Biochemist: The target is the hydrogenase isoenzymes formation protein HypC from Planctomycetota: MCLAVPGKMIECDGSNAVVDMQGNRVRIVRVLTPDARPGDWVLVHAGFSISTMDETTALETWDYLDGAYGAAELREEISAAREGEL

The starting antibody Fv is: VH: EVQLVESGGGLVQPGRSLRLSCTASGFTFSDYKMSWVRQAPGKGLEWVAEIGSGTSGTHTEYAESVKGRFTISRDDSKSIVYLQMNSLRTEDTALYYCTREGKLADPSTGIEAYVMDVWGKGTTVTVSS VL: DIQMTQSPSSVSASVGDRVTITCRASQSIINYVNWYQQKPGKAPKLLIYAASNLQSGVPSRFSGSGSGTDFTLTISSLQPEDFASYFCQQNQYYPITFGGGTKVEME

Modelled complex:
Amino acid sequence: MCLAVPGKMIECDGSNAVVDMQGNRVRIVRVLTPDARPGDWVLVHAGFSISTMDETTALETWDYLDGAYGAAELREEISAAREGEL
Amino acid sequence: EVQLVESGGGLVQPGRSLRLSCTASGFTFSDYKMSWVRQAPGKGLEWVAEIGSGTSGTHTEYAESVKGRFTISRDDSKSIVYLQMNSLRTEDTALYYCTREGKLADPSTGIEAYVMDVWGKGTTVTVSS
Amino acid sequence: DIQMTQSPSSVSASVGDRVTITCRASQSIINYVNWYQQKPGKAPKLLIYAASNLQSGVPSRFSGSGSGTDFTLTISSLQPEDFASYFCQQNQYYPITFGGGTKVEME
């Protein structure tokens, strides 16, 4: 099961962006969310930003993920969500 | 001609500091991300630090082994990228390359890939007691 | 951190041989994998970008393939100027990481 995970956009450059996912910085493809800008939150799935989200929703999502999973389990879910399936 | 020229290397004792400079020419410097990559004698390549372009928002990233000790910076008016290296250790001994990160579109997807498309000749840093 | 495990660490080969170098990522990555050639005393030179695309000016005997965790560089018919070290690189995850390198030597 691939997991979609919130990330805060740090940088935006062409078809790429850098997002921060609780301290893990990852380069992702942003072509599906062209209006997202640094400081915005995006939902990341399979190496793509697939939608924008407000900060309250993003932080609540992270609270749920932290409460529902251990760090090792969450890293596995983030890795699965980053697989290039589109 | 696109060119990167590093300077500032030398022999220093552990715990000391050095500042490396990389002077760029032949391209619009402010449009490009820049990186430092080092190579210990007889060893492979190790990425050290990256700084974002002046036009897309400046963001810095560091290898864990140098975080807190090294600082990358740039001066777009002079077309220079710097690496301030504090608290040097013997394992920092290496040839330090300055690199430009270009973007090349994958023809099949249109998605841009970052590449280190221009390298300098490097400047040698030796940290020894 | 993403480890790029490159193999072999060295290969002895003759002119005309087919040489295959592999890189395995410690977790799945999208096609942000590049290959570089480094001759003794020289800076690295980009050969392949985005796993499979030839950089301008690179001879067609070089090719790249792979996805996910497994990536390869192939030299279809080794030439004298191809004796060098080769490095893969991933740049999707920070920190950016290189493979350990493969030295291609004359047999």
């Amino acid at each position: 099961m691939c997991l979609a995970v919130p990330g805060k956009m740090i940088e935006c450059d062409g078809s790429n962006a850098v997002v921060d996912m609780q301290g893990n910085r990852v380069r992702i493809v942003r072509v599906l969310t062209p209006d997202a800008r640094p400081g915005d939150w995006v939902l990341v799935h399979a190496g793509f930003s697939i939608s924008t989200m407000d900060e309250t929703t993003a932080l609540e999502t992270w609270d749920y993920l932290d409460g529902a999973y251990g760090a090792a389990e969450l890293r596995e879910e983030i890795s699965a969500a980053r697989e290039g399936e589109l | 001609e696109v060119q990167l020229v590093e300077s500032g290397g030398g022999l220093v004792q552990p715990g000391r500091s050095l500042r490396l400079s990389c002077t760029a020419s032949g391209f619009t410097f402010s449009d490009y991300k820049m990186s430092w990559v080092r190579q210990a004698p007889g060893k492979g390549l190790e990425w050290v630090a990256e700084i974002g372009s002046g036009t897309s928002g400046t963001h810095t990233e560091y290898a864990e082994s140098v975080k807190g000790r090294f600082t990358i910076s740039r001066d777009d008016s002079k077309s220079i990228v710097y690496l301030q290296m504090n608290s040097l250790r013997t394992e920092d001994t290496a040839l330090y390359y300055c690199t430009r990160e270009g973007k090349l579109a994958d023809p099949s997807t249109g998605i841009e890939a970052y590449v280190m498309d221009v390298w300098g000749k490097g400047t040698t840093v030796t940290v020894s007691s | 951190d993403i480890q790029m495990t490159q193999s072999p660490s060295s290969v002895s080969a003759s002119v005309g041989d087919r040489v295959t170098i592999t890189c395995r990522a410690s977790q799945s990555i999208i096609n942000y994998v590049n290959w570089y050639q480094q001759k003794p005393g020289k800076a690295p030179k980009l050969l392949i970008y985005a796993a499979s695309n030839l950089q301008s000016g690179v001879p067609s005997r070089f090719s790249g393939s792979g996805s996910g965790t497994d990536f390869t560089l192939t030299i279809s018919s080794l030439q004298p100027e191809d004796f060098a070290s080769y490095f893969c690189q991933q740049n999707q995850y920070y920190p950016i990481t290189f493979g350990g390198g493969t030295k291609v030597e004359m047999e």

Structural biologist: All the structures and binding effects we discuss are computed predictions, not measurements.

Biochemist: Numbering sequentially along each chain, what does changing heavy threonine 58 to aspartate do?

Structural biologist: Predicted binding is unchanged. Neither residue makes a steady target contact from this spot in CDR-H2, so the added charge has no evident partner. Threonine stays.

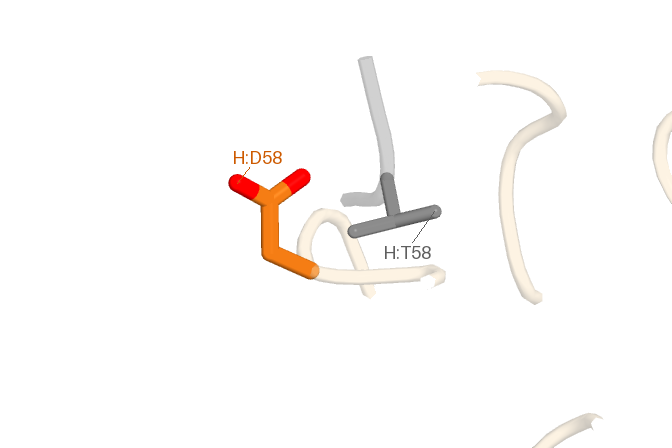
Heavy threonine 58 to aspartate, with the old side chain gray and the new one orange; target residues, blue elsewhere, are too distant to draw. Throughout, dashed lines are the polar contacts of just the one model drawn; some don't hold up in repeat predictions, and the text doesn't count them.

Biochemist: And light asparagine 91 to glutamine?

Structural biologist: The predicted effect is neutral. This CDR-L3 residue keeps its backbone hydrogen bond to target Arg27, and the longer amide adds a hydrogen bond to the same arginine without evident benefit. Asparagine stays.

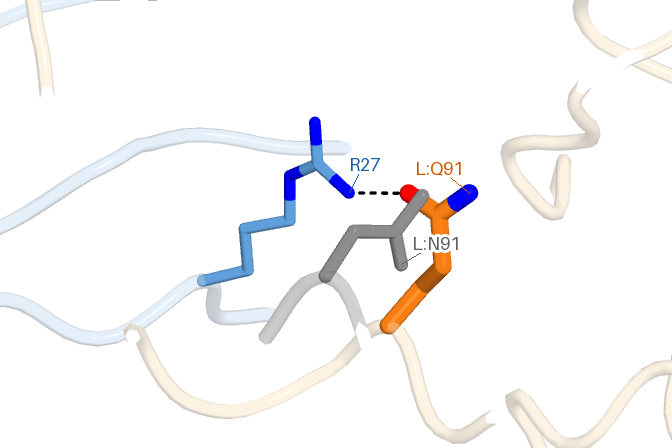
Light asparagine 91 to glutamine, beside target Arg27.

Biochemist: What about heavy lysine 103 to phenylalanine?

Structural biologist: Predicted binding is reduced. The lysine, in CDR-H3, rests against target Asp13 and forms a salt bridge with it. The mutant cannot be placed reliably, but an uncharged ring cannot supply that bridge, which probably explains the loss. Lysine is kept.

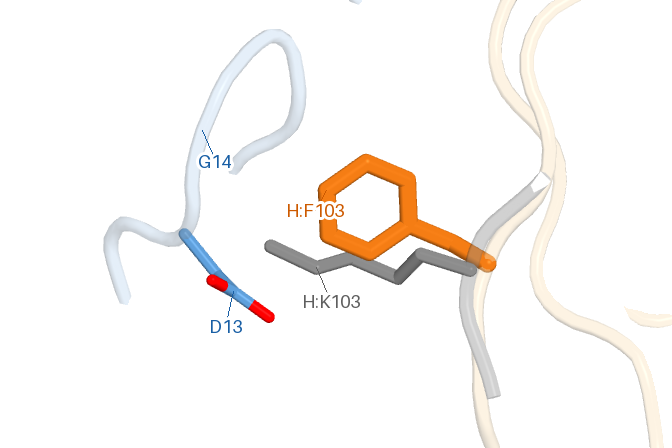
Heavy lysine 103 to phenylalanine, overlaid on the earlier pose near target Asp13 and Gly14.

Biochemist: Heavy proline 107 to serine?

Structural biologist: Affinity is expected to stay about the same. Neither residue at this CDR-H3 position steadily engages the target, although heavy Ile111 gains contact with target Phe48. The change is not carried forward.

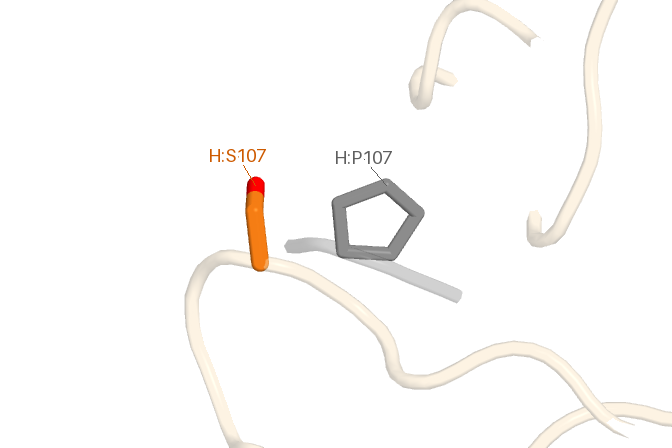
Heavy proline 107 to serine, with no target residue near enough to draw.

Biochemist: Suppose light asparagine 91 goes to glutamate and light tyrosine 94 to proline.

Structural biologist: That is a large predicted loss, and both are dropped. In CDR-L3, light Asn91 and Tyr94 hydrogen-bond to target Arg27, while the tyrosine also lies against target Val18 and Arg25 and pairs with the Arg25 backbone. Proline lacks both the aromatic ring and a backbone NH, but the mutant's binding mode is uncertain and neither change can be blamed alone.

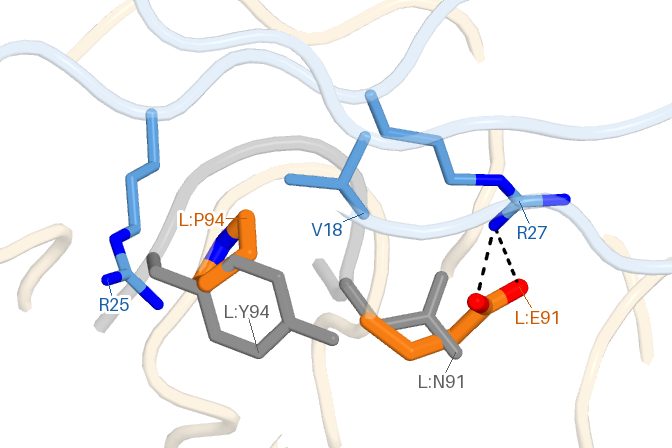
Light tyrosine 94 to proline and asparagine 91 to glutamate, with target Val18, Arg25 and Arg27.

Biochemist: How does heavy glutamate 112 to serine fare?

Structural biologist: It leaves predicted binding unchanged, so glutamate stays. The CDR-H3 backbone here keeps its hydrogen bond to target Asn16 and loses the one to Ser15, which appears dispensable.

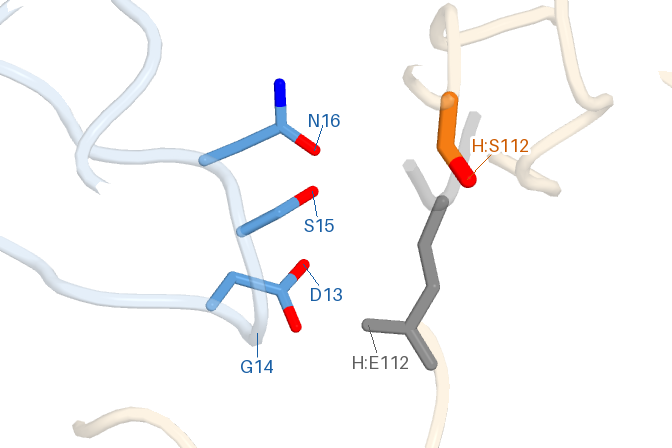
Heavy glutamate 112 to serine, near target Asp13, Gly14, Ser15 and Asn16.

Biochemist: Light serine 28 to arginine?

Structural biologist: There is no predicted gain or loss. The CDR-L1 serine has no steady partner, and arginine only grazes target Arg82, probably too lightly to matter. Serine remains.

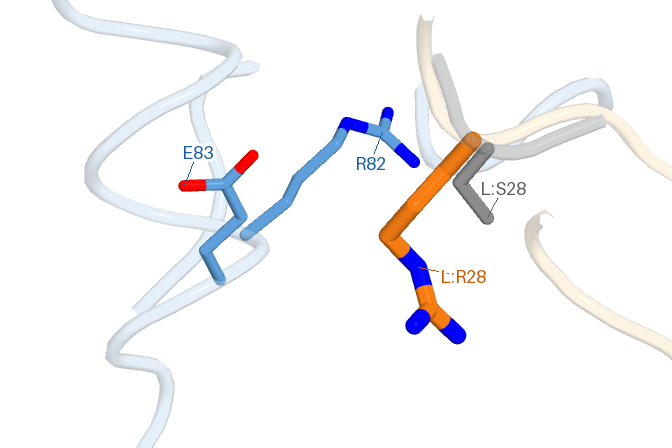
Light serine 28 to arginine, near target Arg82 and Glu83.

Biochemist: What about heavy glutamate 112 to lysine?

Structural biologist: Predicted binding is improved, and this mutant becomes the parent sequence. As with serine, the backbone bond to target Asn16 persists and that to Ser15 goes. Heavy Lys103 also trades packing against target Asp13 for a hydrogen bond to its backbone. Since merely removing the acid makes no difference, I infer that positive charge helps near Asp13.

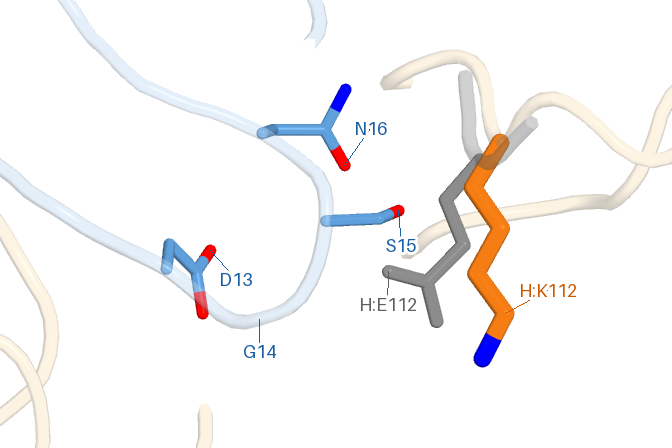
Heavy glutamate 112 to lysine, near target Asp13, Gly14, Ser15 and Asn16.

Biochemist: And heavy lysine 33 to tryptophan with heavy lysine 112 to serine?

Structural biologist: The predicted effect is strongly negative, so both lysines stay. Heavy Lys33, in CDR-H1, forms a salt bridge with target Glu11, though it also sits near the like charge of Arg27. Tryptophan replaces that charge with bulk, while serine presumably surrenders the gain at heavy 112. The mutant's contacts are too uncertain to apportion the loss.

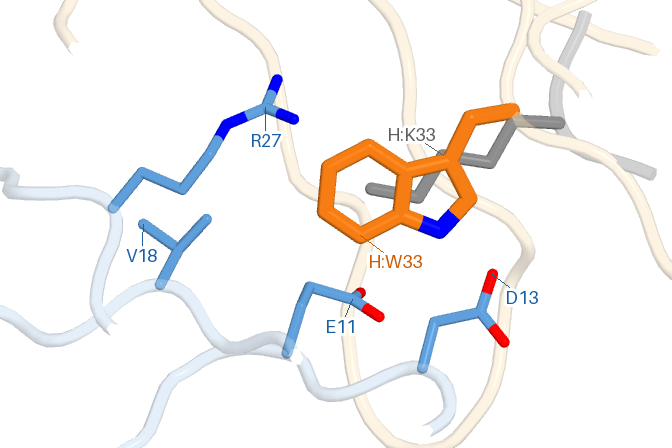
Heavy lysine 33 to tryptophan, with target Glu11, Asp13, Val18 and Arg27.

Biochemist: Light tyrosine 94 to glutamate?

Structural biologist: This is expected to reduce affinity greatly, and tyrosine is retained. Its ring lies across target Val18, Arg25 and Arg27, whereas the mutant has no dependable placement. An acid might seem suited to those arginines, but the site probably needs a broad packing surface, which proline also lacks.

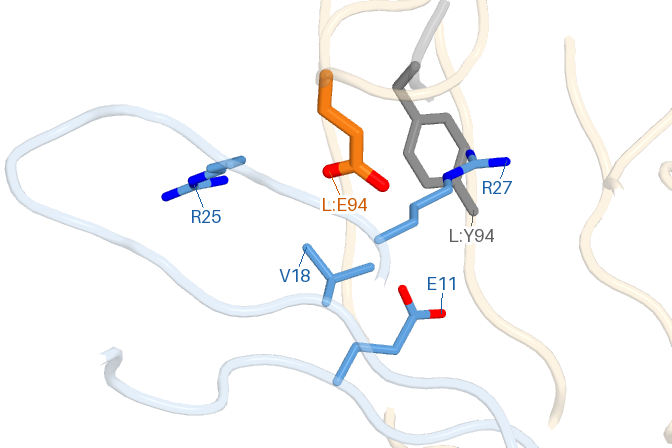
Light tyrosine 94 to glutamate, with target Glu11, Val18, Arg25 and Arg27.

Biochemist: Light isoleucine 30 to leucine?

Structural biologist: That gives a predicted gain, and leucine joins the parent sequence. Both isomers only brush target Ala46 and Gly47 from CDR-L1, and light Tyr93 loses a contact with target Arg82. These contacts do not explain the improvement.

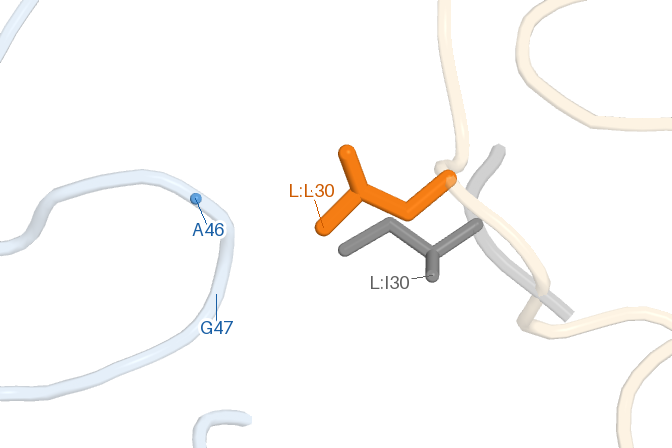
Light isoleucine 30 to leucine, beside target Ala46 and Gly47.

Biochemist: How about light tyrosine 32 to valine?

Structural biologist: Predicted binding is sharply reduced, so tyrosine stays. This CDR-L1 ring lightly touches target Arg27, Ile28, Val29 and Gly47; valine holds none of those contacts. A new hydrogen bond from light Ser28 to target Glu83 does not compensate. The ring may fill space that valine cannot reach.

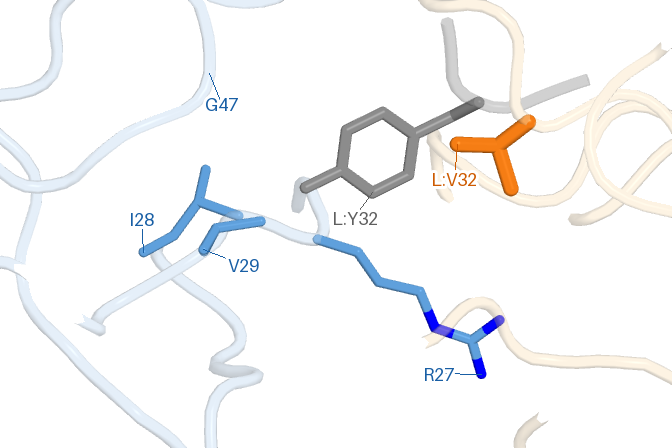
Light tyrosine 32 to valine, with target Arg27, Ile28, Val29 and Gly47.

Biochemist: Heavy serine 56 to methionine?

Structural biologist: The predicted effect is negative, and serine is kept. Either residue sits against target Asp13 from CDR-H2, and in the mutant heavy Lys103 and Tyr114 also press against that aspartate. A larger nonpolar neighbour may suit the charged group poorly, but the contacts give no clear cause.

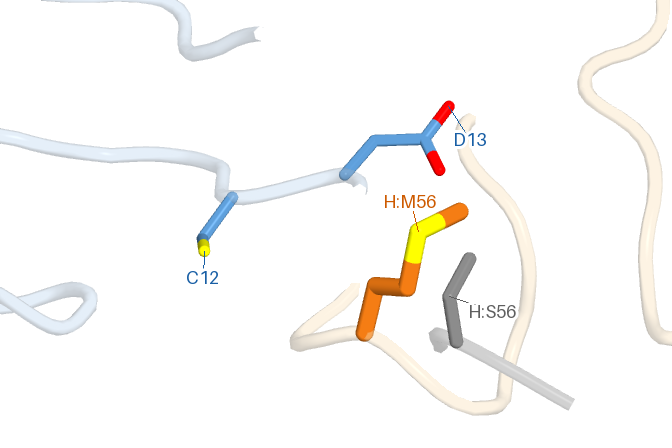
Heavy serine 56 to methionine, beside target Cys12 and Asp13.

Biochemist: Take heavy lysine 103 to asparagine together with light glutamine 92 to aspartate.

Structural biologist: A large loss is predicted, and neither is adopted. In the parent sequence, heavy Lys103 holds target Asp13 by a salt bridge and a hydrogen bond, while light Gln92 in CDR-L3 contacts target Val26 and pairs with the Arg27 backbone. The mutant's arrangement is unresolved. Losing the bridge would fit the phenylalanine result, but the aspartate may also contribute.

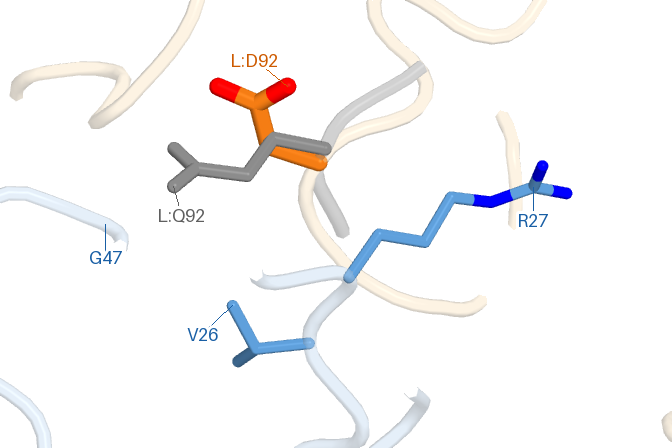
Light glutamine 92 to aspartate, with target Val26, Arg27 and Gly47.

Biochemist: What about light tyrosine 93 to phenylalanine with light isoleucine 96 to arginine?

Structural biologist: The pair is expected to reduce affinity severely, so the parent sequence stands. In CDR-L3, light Tyr93 leans on target Val26 and light Ile96 just reaches target Arg27. No trustworthy placement emerges for the mutant. The new arginine could repel Arg27, though the missing tyrosine hydroxyl cannot be ruled out as a cause.

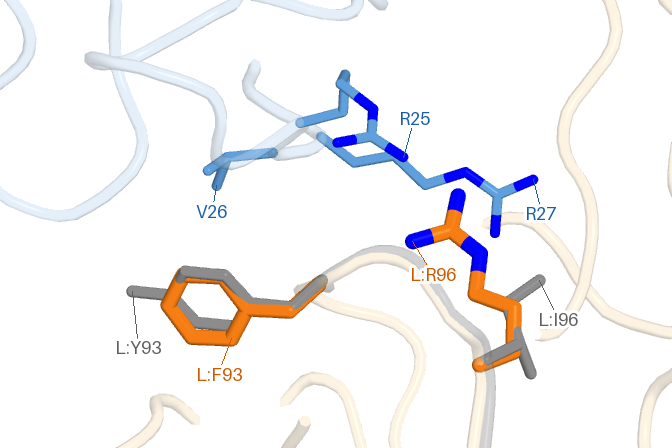
Light tyrosine 93 to phenylalanine and isoleucine 96 to arginine, overlaid on the earlier pose with target Arg25, Val26 and Arg27.

Biochemist: And heavy threonine 55 to serine with light isoleucine 96 to phenylalanine?

Structural biologist: Predicted binding is improved, and both enter the parent sequence. Heavy 55, in CDR-H2, has no steady target contact either way. Light Phe96 packs against target Arg27, which isoleucine only skims, while light Tyr94 gives up its packing and hydrogen bond with that arginine. An aromatic face suits arginine's flat, charged group and may explain the gain, but neither change is tested alone.

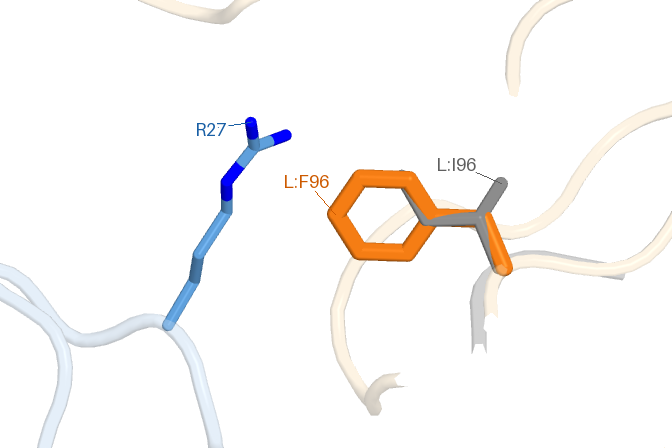
Light isoleucine 96 to phenylalanine, beside target Arg27.

Biochemist: Which design comes out best overall?

Structural biologist: The one carrying heavy Ser55 and Lys112 with light Leu30 and Phe96, whose predicted binding is greatly improved over the start: VH: EVQLVESGGGLVQPGRSLRLSCTASGFTFSDYKMSWVRQAPGKGLEWVAEIGSGSSGTHTEYAESVKGRFTISRDDSKSIVYLQMNSLRTEDTALYYCTREGKLADPSTGIKAYVMDVWGKGTTVTVSS VL: DIQMTQSPSSVSASVGDRVTITCRASQSILNYVNWYQQKPGKAPKLLIYAASNLQSGVPSRFSGSGSGTDFTLTISSLQPEDFASYFCQQNQYYPFTFGGGTKVEME

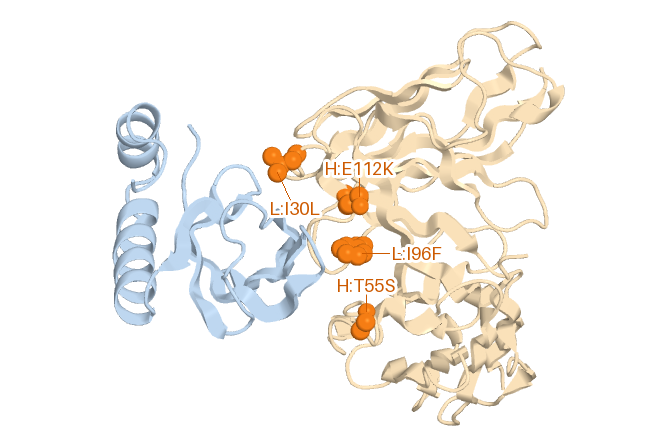
The final complex, with the target pale blue, the binder pale orange and side chains that differ from the start as orange spheres.

Biochemist: So what does this target want from a binder?

Structural biologist: The predictions favor a CDR-L3 that pairs its backbone with the target strand from Arg25 to Arg27, through light Gln92 and Tyr94, with the tyrosine ring covering target Val18. Target Arg27 is best surrounded by acids, heavy Glu50 and Glu101, and aromatics, heavy Tyr114 and light Phe96, while heavy Glu61 pairs with target Arg25. The acidic patch at target Glu11 and Asp13 favors lysines at heavy 33 and 103, with another nearby at heavy 112. Leucine is preferred to isoleucine at light 30.

They disfavor removing the rings at light 32 or 94, giving up the charge at heavy 103, or putting methionine at heavy 56. Tryptophan at heavy 33 and arginine at light 96 also look risky, though that evidence comes only from paired changes.